# Designing a nanobody against a clostridial NTF2 family protein

The target is a nuclear transport factor 2 (NTF2) family protein from Clostridia, or possibly one domain of it.

Target sequence: MKIQEVLLNYIKGTYESHIPLLRSCFHESAKMTGYLGDTLVDGTPEPFFEDMASGPSMALGKEPYEAEIQFIHITGRTASAAVHETGFRGNTCLTDYFQLLKLEDGSWKIVSKTFTTTEQ

Starting nanobody: QVQLQESGGGLVQPGGSLRLSCAASGDISSFSVVGWYRQAPGHQRELVAVKDSSDWAKYTESVKGRFTISRDNARKMVYLQMNSLKPEDTAVYYCNAHVLEFRGNRLRPPDYWGQGTQVTVSS

Predicted complex (target, then binder):
Amino acid sequence: MKIQEVLLNYIKGTYESHIPLLRSCFHESAKMTGYLGDTLVDGTPEPFFEDMASGPSMALGKEPYEAEIQFIHITGRTASAAVHETGFRGNTCLTDYFQLLKLEDGSWKIVSKTFTTTEQ
Amino acid sequence: QVQLQESGGGLVQPGGSLRLSCAASGDISSFSVVGWYRQAPGHQRELVAVKDSSDWAKYTESVKGRFTISRDNARKMVYLQMNSLKPEDTAVYYCNAHVLEFRGNRLRPPDYWGQGTQVTVSS
């Protein structure tokens, strides 16, 4: 799966609270760290999946969630990417930095997501 | 681009049933949400039912237990089964699809709307 398809599936899985799709973007050993406002988040993606599943999806509410790929840089079987998101659960904006690996089956997986909320 | 066309509206007696159909052009497997909205004269368009790509659906309170939204991706169809119809269900019913699309490097969730089909429940 190409990296842009992984990023599309990440955003679609997040918007729809489609946990199987969202989980499929991540390597099983993935880490997720960052700042939600002033709060440090440090762990795995599982609490994020639980949070997305805890109520109605943004998609059901037709929330104005948008995303823009800022860059994709590939070196061999490793890559870095960044996505800027707006309208997350109302009006939250974020930048997500991803590190990805290409597995032996040729698929790309996210092994790290580092993020911060940003000003509007 | 996606085009939506509703059918199945009409005049029905209270307590009756109708099945609305919405035919989509294009690949509906990418639709994030499909839905039905309605607008009665003098009122704003209101949500009736929405369904995401999973088995989950949401209904406005006044139709719960009476209306069922479904989708058939292979036939590119969205349905609204309406049972136990009441005069207050009289409205134009609109099919809606909410889609995530790349436009260059941007991913946006545009809406697509049908032209509407009239449902009239005699009083």

The site spans a helix carrying target Ile11, Lys12, Tyr15 and Glu16, a patch around target Ala59, Leu60 and Lys62, and a strand from target Glu66 to Ile69. The nanobody meets it mainly through its binding loops, CDR1, CDR2 and CDR3. Numbering is sequential along each chain, and residues not marked as the target's belong to the nanobody.

All structures and binding outcomes here are computed rather than measured. Each design is made from, and compared with, the running best, initially the starting nanobody.

## CDR2 and target Leu60

Problem: What does Asp52Thr do in CDR2?

Solution: The design ranks about the same, so Asp52 stays. Both side chains rest against target Leu60, a contact that needs no charge. Elsewhere, Ser54 gains contact with target His18, while the Ser30 backbone loses its hydrogen bond to target Lys12.

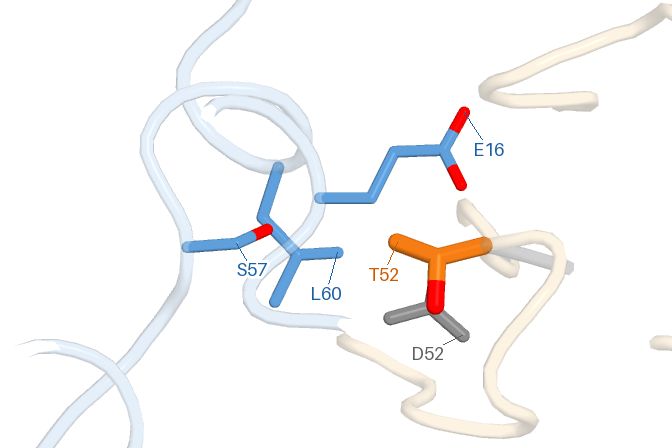
Asp52Thr near target Glu16, Ser57 and Leu60, with the old side chain gray, the new one orange and target residues blue. Dashes in these pictures mark polar contacts in a single prediction; the discussion ignores those that don't recur across predictions.

## CDR3 along the target strand

Problem: How does Arg106Tyr fare in CDR3?

Solution: Predicted binding is essentially unchanged, and the edit is not kept. Arginine forms salt bridges with target Glu66 and Glu68. Tyrosine still lies against target Glu68 and hydrogen-bonds to target Glu66, while Leu100 gains contact with target Ile11. These contacts may offset the lost charge pairing.

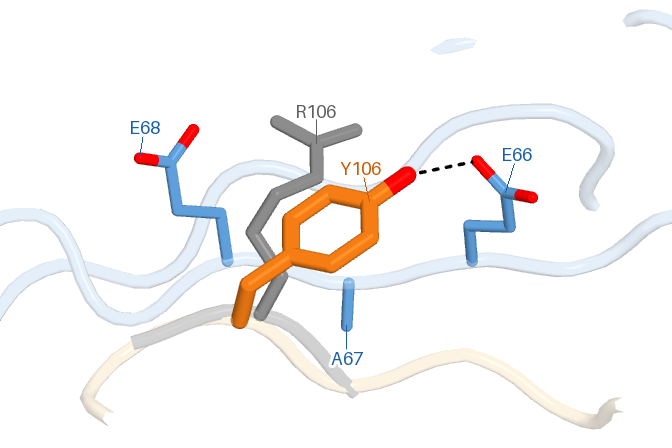
Arg106Tyr beside target Glu66, Ala67 and Glu68.

Problem: What follows from pairing Gly104Leu with Arg106Leu in the same loop?

Solution: The design ranks lower and is set aside. Gly104 originally grazes target Gln4, and Arg106 pairs with the strand's glutamates. The variant has no reliably predicted placement, so its contacts are unknown. The loop may need glycine's flexibility or a polar group at 106, but the edits cannot be separated.

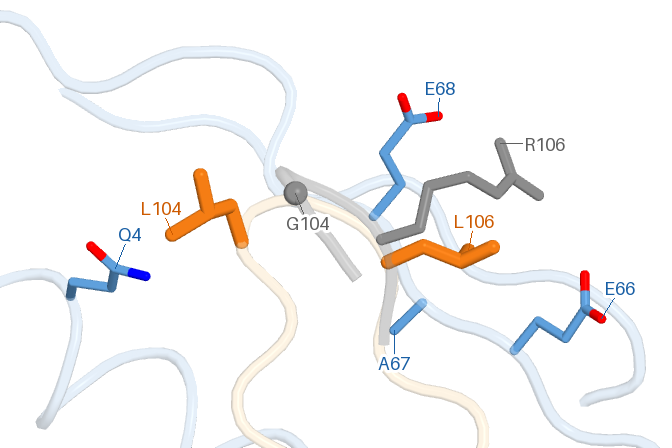
Gly104Leu and Arg106Leu with target Gln4, Glu66, Ala67 and Glu68.

Problem: Where does Leu107Val, a shortening by one carbon in CDR3, rank?

Solution: It ranks far higher and becomes the running best. Leucine touches target Ile11 and Ala67. Valine keeps the first contact and the backbone hydrogen bond with target Ala67, but no longer nestles against that residue. Valine's beta-branched side chain favors extended backbones, so it may steady the pairing with the target strand. Elsewhere, Trp56 meets target Pro56, and Ser32 loses contact with target Tyr15.

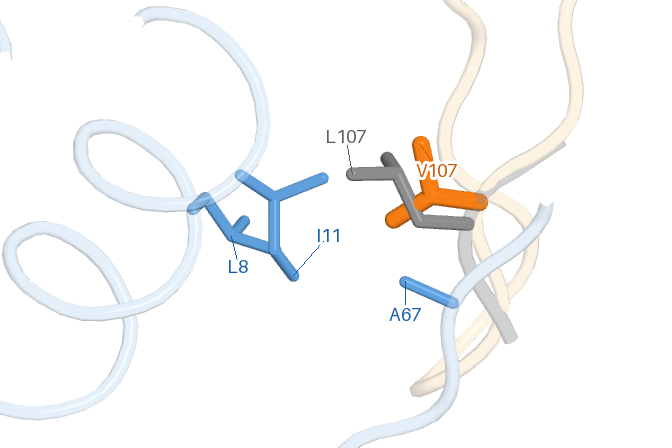
Leu107Val among target Leu8, Ile11 and Ala67.

## The loops around the target helices

Problem: What is the effect of Val33Asp in CDR1?

Solution: This design is expected to be a far weaker binder, so Val33 remains. Valine sits against target Ala59 and Leu60, whereas the variant cannot be placed with confidence. A likely reason is the cost of stripping water from a carboxylate beside these nonpolar side chains.

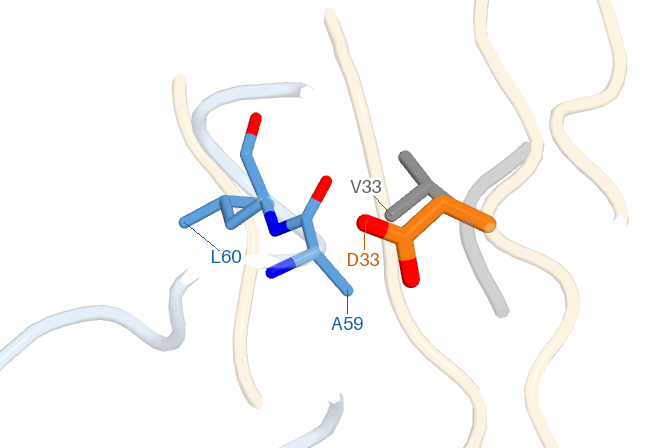
Val33Asp, laid onto the earlier design's pose, with target Ala59 and Leu60.

Problem: How do Ser53Val in CDR2 and Phe102Leu in CDR3 fare together?

Solution: The pair is predicted to boost binding, and both edits carry forward. Ser53 only brushes target Glu16 and His18, while the bulkier valine settles against both. At 102, phenylalanine's contact with target Leu8 gives way to leucine's with target Gln4. Closer packing at 53 may help, but neither edit is tested alone.

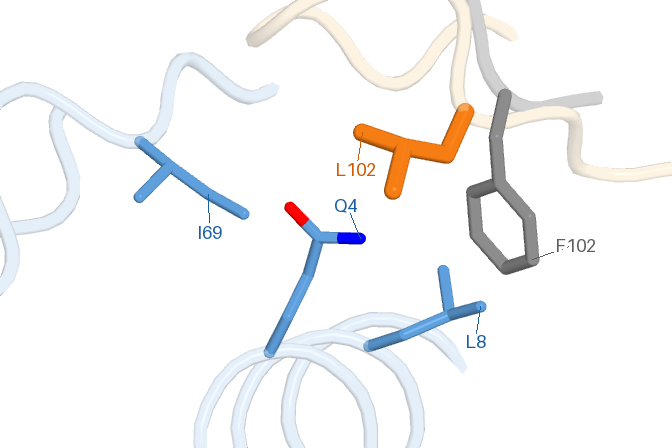
Phe102Leu near target Gln4, Leu8 and Ile69.

Problem: Does Ser54Asn in CDR2 change the ranking?

Solution: It ranks higher and joins the running best. Serine has no consistent contact with the target, but asparagine hydrogen-bonds to the backbone of target Glu16 and Ser17. Its longer, amide-tipped side chain appears to span a gap where the helix gives way to a loop.

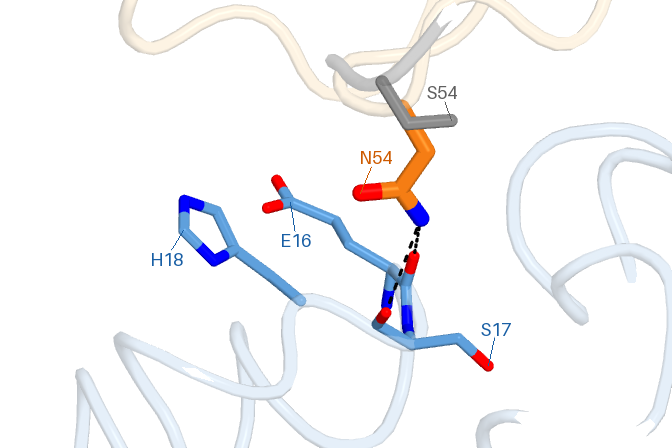
Ser54Asn beside target Glu16, Ser17 and His18.

Problem: What about Asp52Glu, which lengthens a CDR2 side chain without changing its charge?

Solution: The edit is predicted to diminish binding and is dropped. Either acid hydrogen-bonds to target Ser57 and touches target Leu60. However, Val53 loses its contacts with target Glu16 and His18, and Trp56 parts from target Gly55. Since the compact threonine is tolerated in an earlier design, the extra length may be displacing neighbors.

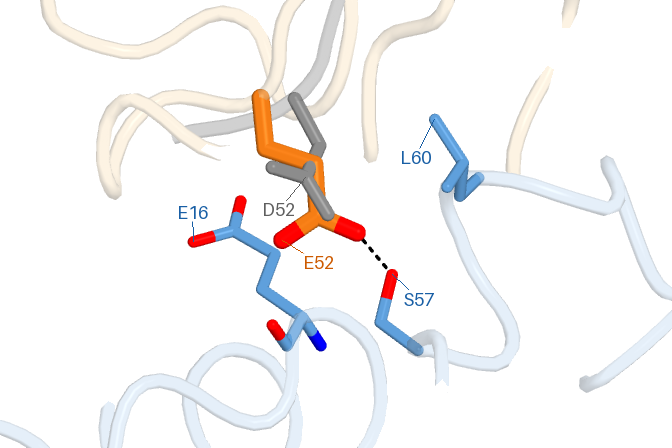
Asp52Glu with target Glu16, Ser57 and Leu60.

## CDR3 between helix and strand

Problem: What comes of combining Leu100Asp, Asn105Lys and Pro109Val in CDR3?

Solution: The design ranks lower, and none of the edits is kept. Leu100 lies against target Lys12 and Tyr15. Aspartate forms a salt bridge with that lysine, but leaves the tyrosine and sits near the like charge of target Glu16. Lys105 preserves packing and backbone pairing with target Ile69, yet loses asparagine's hydrogen bonds to target Glu68 and the target Ile69 backbone. Val109 touches target Tyr15, as proline does. The changes at 100 and 105 are plausible causes, though neither is isolated.

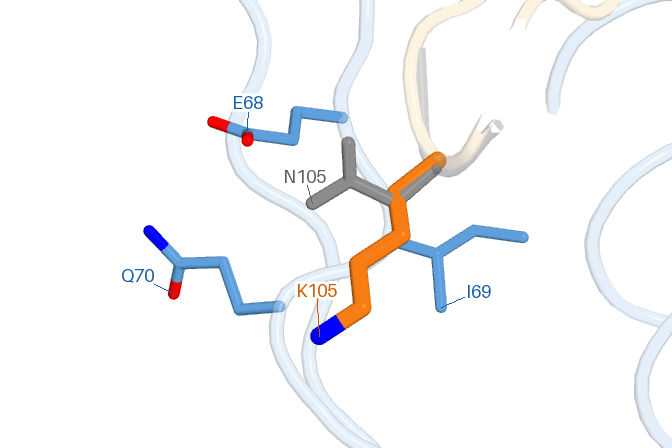
Asn105Lys beside target Glu68, Ile69 and Gln70.

Problem: How does Leu100Tyr fare on its own?

Solution: A far weaker binder is expected, so leucine stays. Tyrosine retains the contacts with target Lys12 and Tyr15, adds target Ile11 and Tyr65, and hydrogen-bonds to the latter's backbone. Asp111 stops packing against target Lys62, but the contacts do not readily explain so large a drop. The ring may be too bulky here: touching more residues need not mean fitting better.

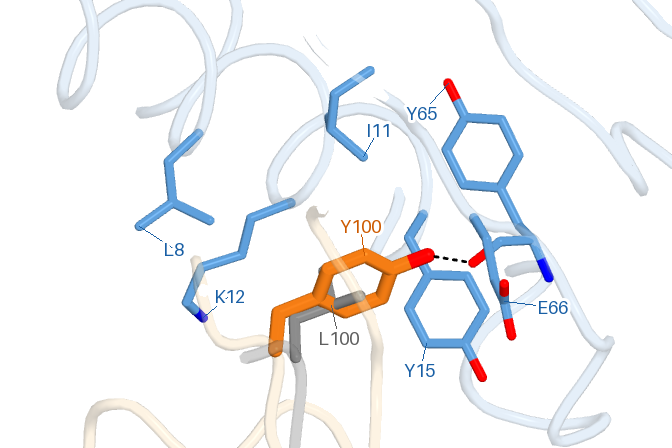
Leu100Tyr among target Leu8, Ile11, Lys12, Tyr15, Tyr65 and Glu66.

Problem: What does Asp111Ser do near the end of CDR3?

Solution: It is predicted to diminish binding, and the running best stands. Aspartate lies against target Lys62 and forms a salt bridge with it, whereas the short, neutral serine makes no lasting contact. His98 also loses its hydrogen bond and packing with target Tyr15. The charge pair probably helps position this end of the loop.

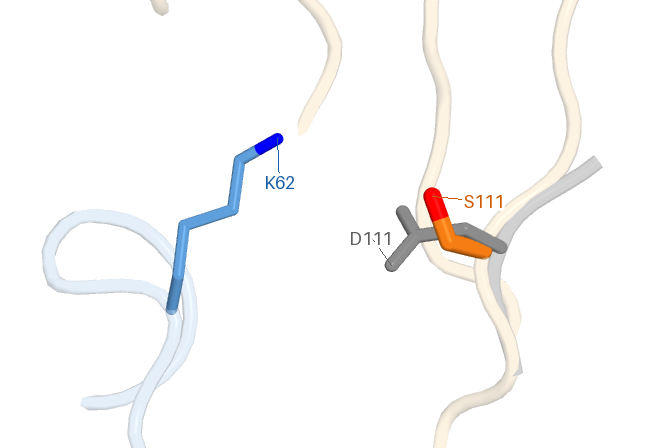
Asp111Ser with target Lys62.

Problem: Where do Leu100Arg and Arg106Gly together place the design?

Solution: It ranks far lower, and both edits are discarded. Arg100 touches target Tyr15 and Tyr65 and forms a salt bridge with target Glu66, but leucine's packing against target Lys12 gives way to a backbone hydrogen bond. Gly106 loses arginine's contact with target Glu68, and Asn105 no longer hydrogen-bonds to that residue. A poor fit at 100 would agree with the other substitutions there, although glycine may also loosen the loop.

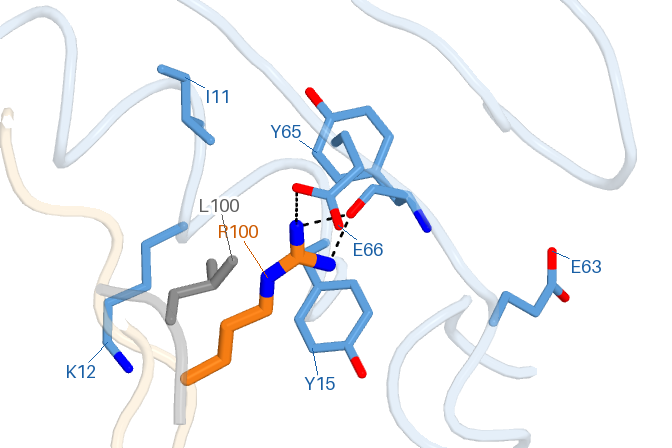
Leu100Arg among target Ile11, Lys12, Tyr15, Glu63, Tyr65 and Glu66.

## CDR1 and its neighbors

Problem: What is the result of Phe31Leu in CDR1?

Solution: The design ranks lower, so Phe31 is retained. Both side chains only skim target Glu16, leaving the result unexplained by contacts. The aromatic ring might instead support the nanobody's own loop.

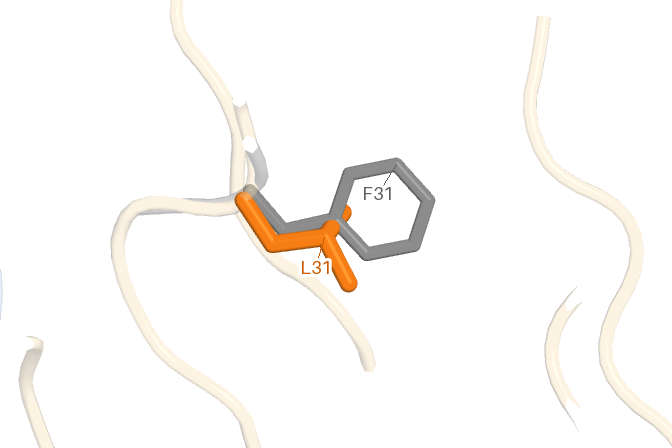
Phe31Leu, with no target residue close enough to be drawn.

Problem: How does the neighboring edit, Ser32Tyr, affect the prediction?

Solution: It is predicted to diminish binding greatly and is not adopted. Serine fits against target Glu16 and hydrogen-bonds to it, while tyrosine scarcely meets it. Ser30 also loses its backbone hydrogen bond to target Lys12, and Val53 its contact with target Glu16. Despite new CDR2 hydrogen bonds to target Gly55 and Ser57, the large ring seems to disturb the close approach to the helix.

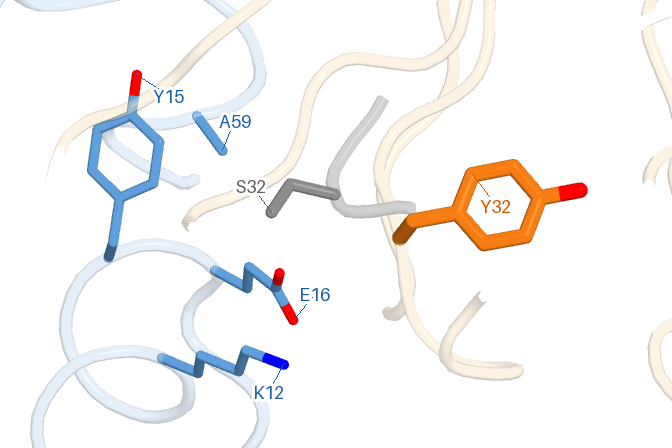
Ser32Tyr near target Lys12, Tyr15, Glu16 and Ala59.

Problem: What happens with Val33Leu in CDR1 plus His98Leu and Pro110Val in CDR3?

Solution: This design is expected to be a stronger binder and becomes the running best. Just before the edit, Val33 touches only target Ala59, whereas leucine also reaches target Leu60 and Lys62. Leu98 gives up histidine's hydrogen bond to target Tyr15 but still rests against target Tyr15 and Lys62. Neither residue at 110 makes consistent contact. Fuller nonpolar coverage may explain the gain, in keeping with aspartate's result at 33, but no single edit can take the credit.

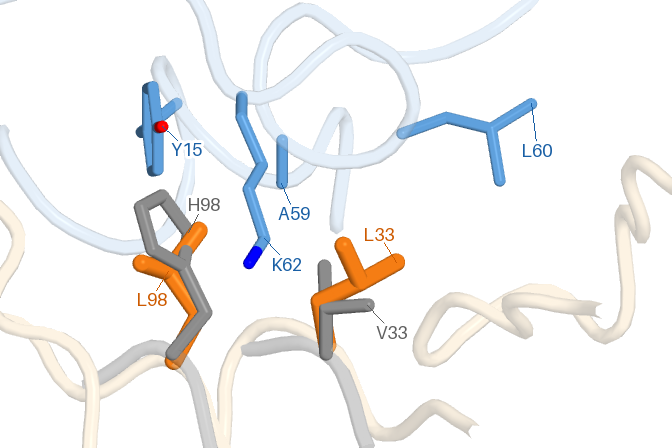
His98Leu and Val33Leu with target Tyr15, Ala59, Leu60 and Lys62.

## The whole interface

The overall best carries Val33Leu, Ser53Val, Ser54Asn, His98Leu, Phe102Leu, Leu107Val and Pro110Val. It ranks far higher than the start, and its interface is predicted with confidence.

Final sequence: QVQLQESGGGLVQPGGSLRLSCAASGDISSFSLVGWYRQAPGHQRELVAVKDVNDWAKYTESVKGRFTISRDNARKMVYLQMNSLKPEDTAVYYCNALVLELRGNRVRPVDYWGQGTQVTVSS

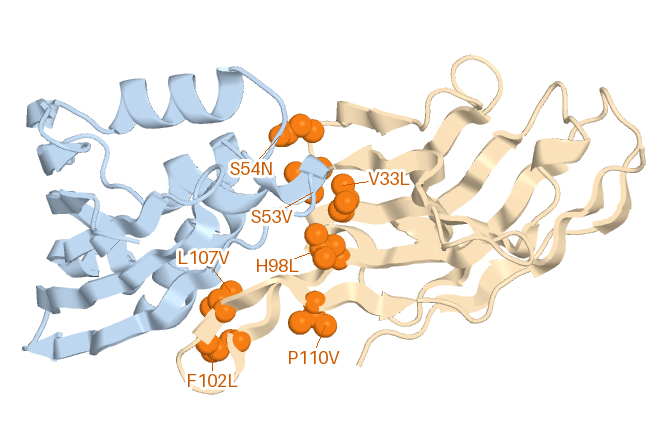
The final complex, with the target pale blue, the nanobody pale orange and side chains that differ from the start as orange spheres.

Along the target strand, the predictions favor backbone pairing through Asn105 and a compact, beta-branched Val107. At the helix, they favor a small hydrogen-bonding Ser32, a medium-sized aliphatic Leu100, and an amide at 54 that reaches the target backbone. Around target Ala59, Leu60 and Lys62, they favor a nonpolar residue at 33, a short side chain at 52 and an acid at 111. Leu33, Val53, Leu98, Leu102 and Val110 are supported only in combination.

The predictions argue against an acid at 33, a bulky ring at 32 or 100, extra length at 52, and trading Phe31 for leucine. Charged residues at 100 also look unfavorable, though they appear only alongside other edits.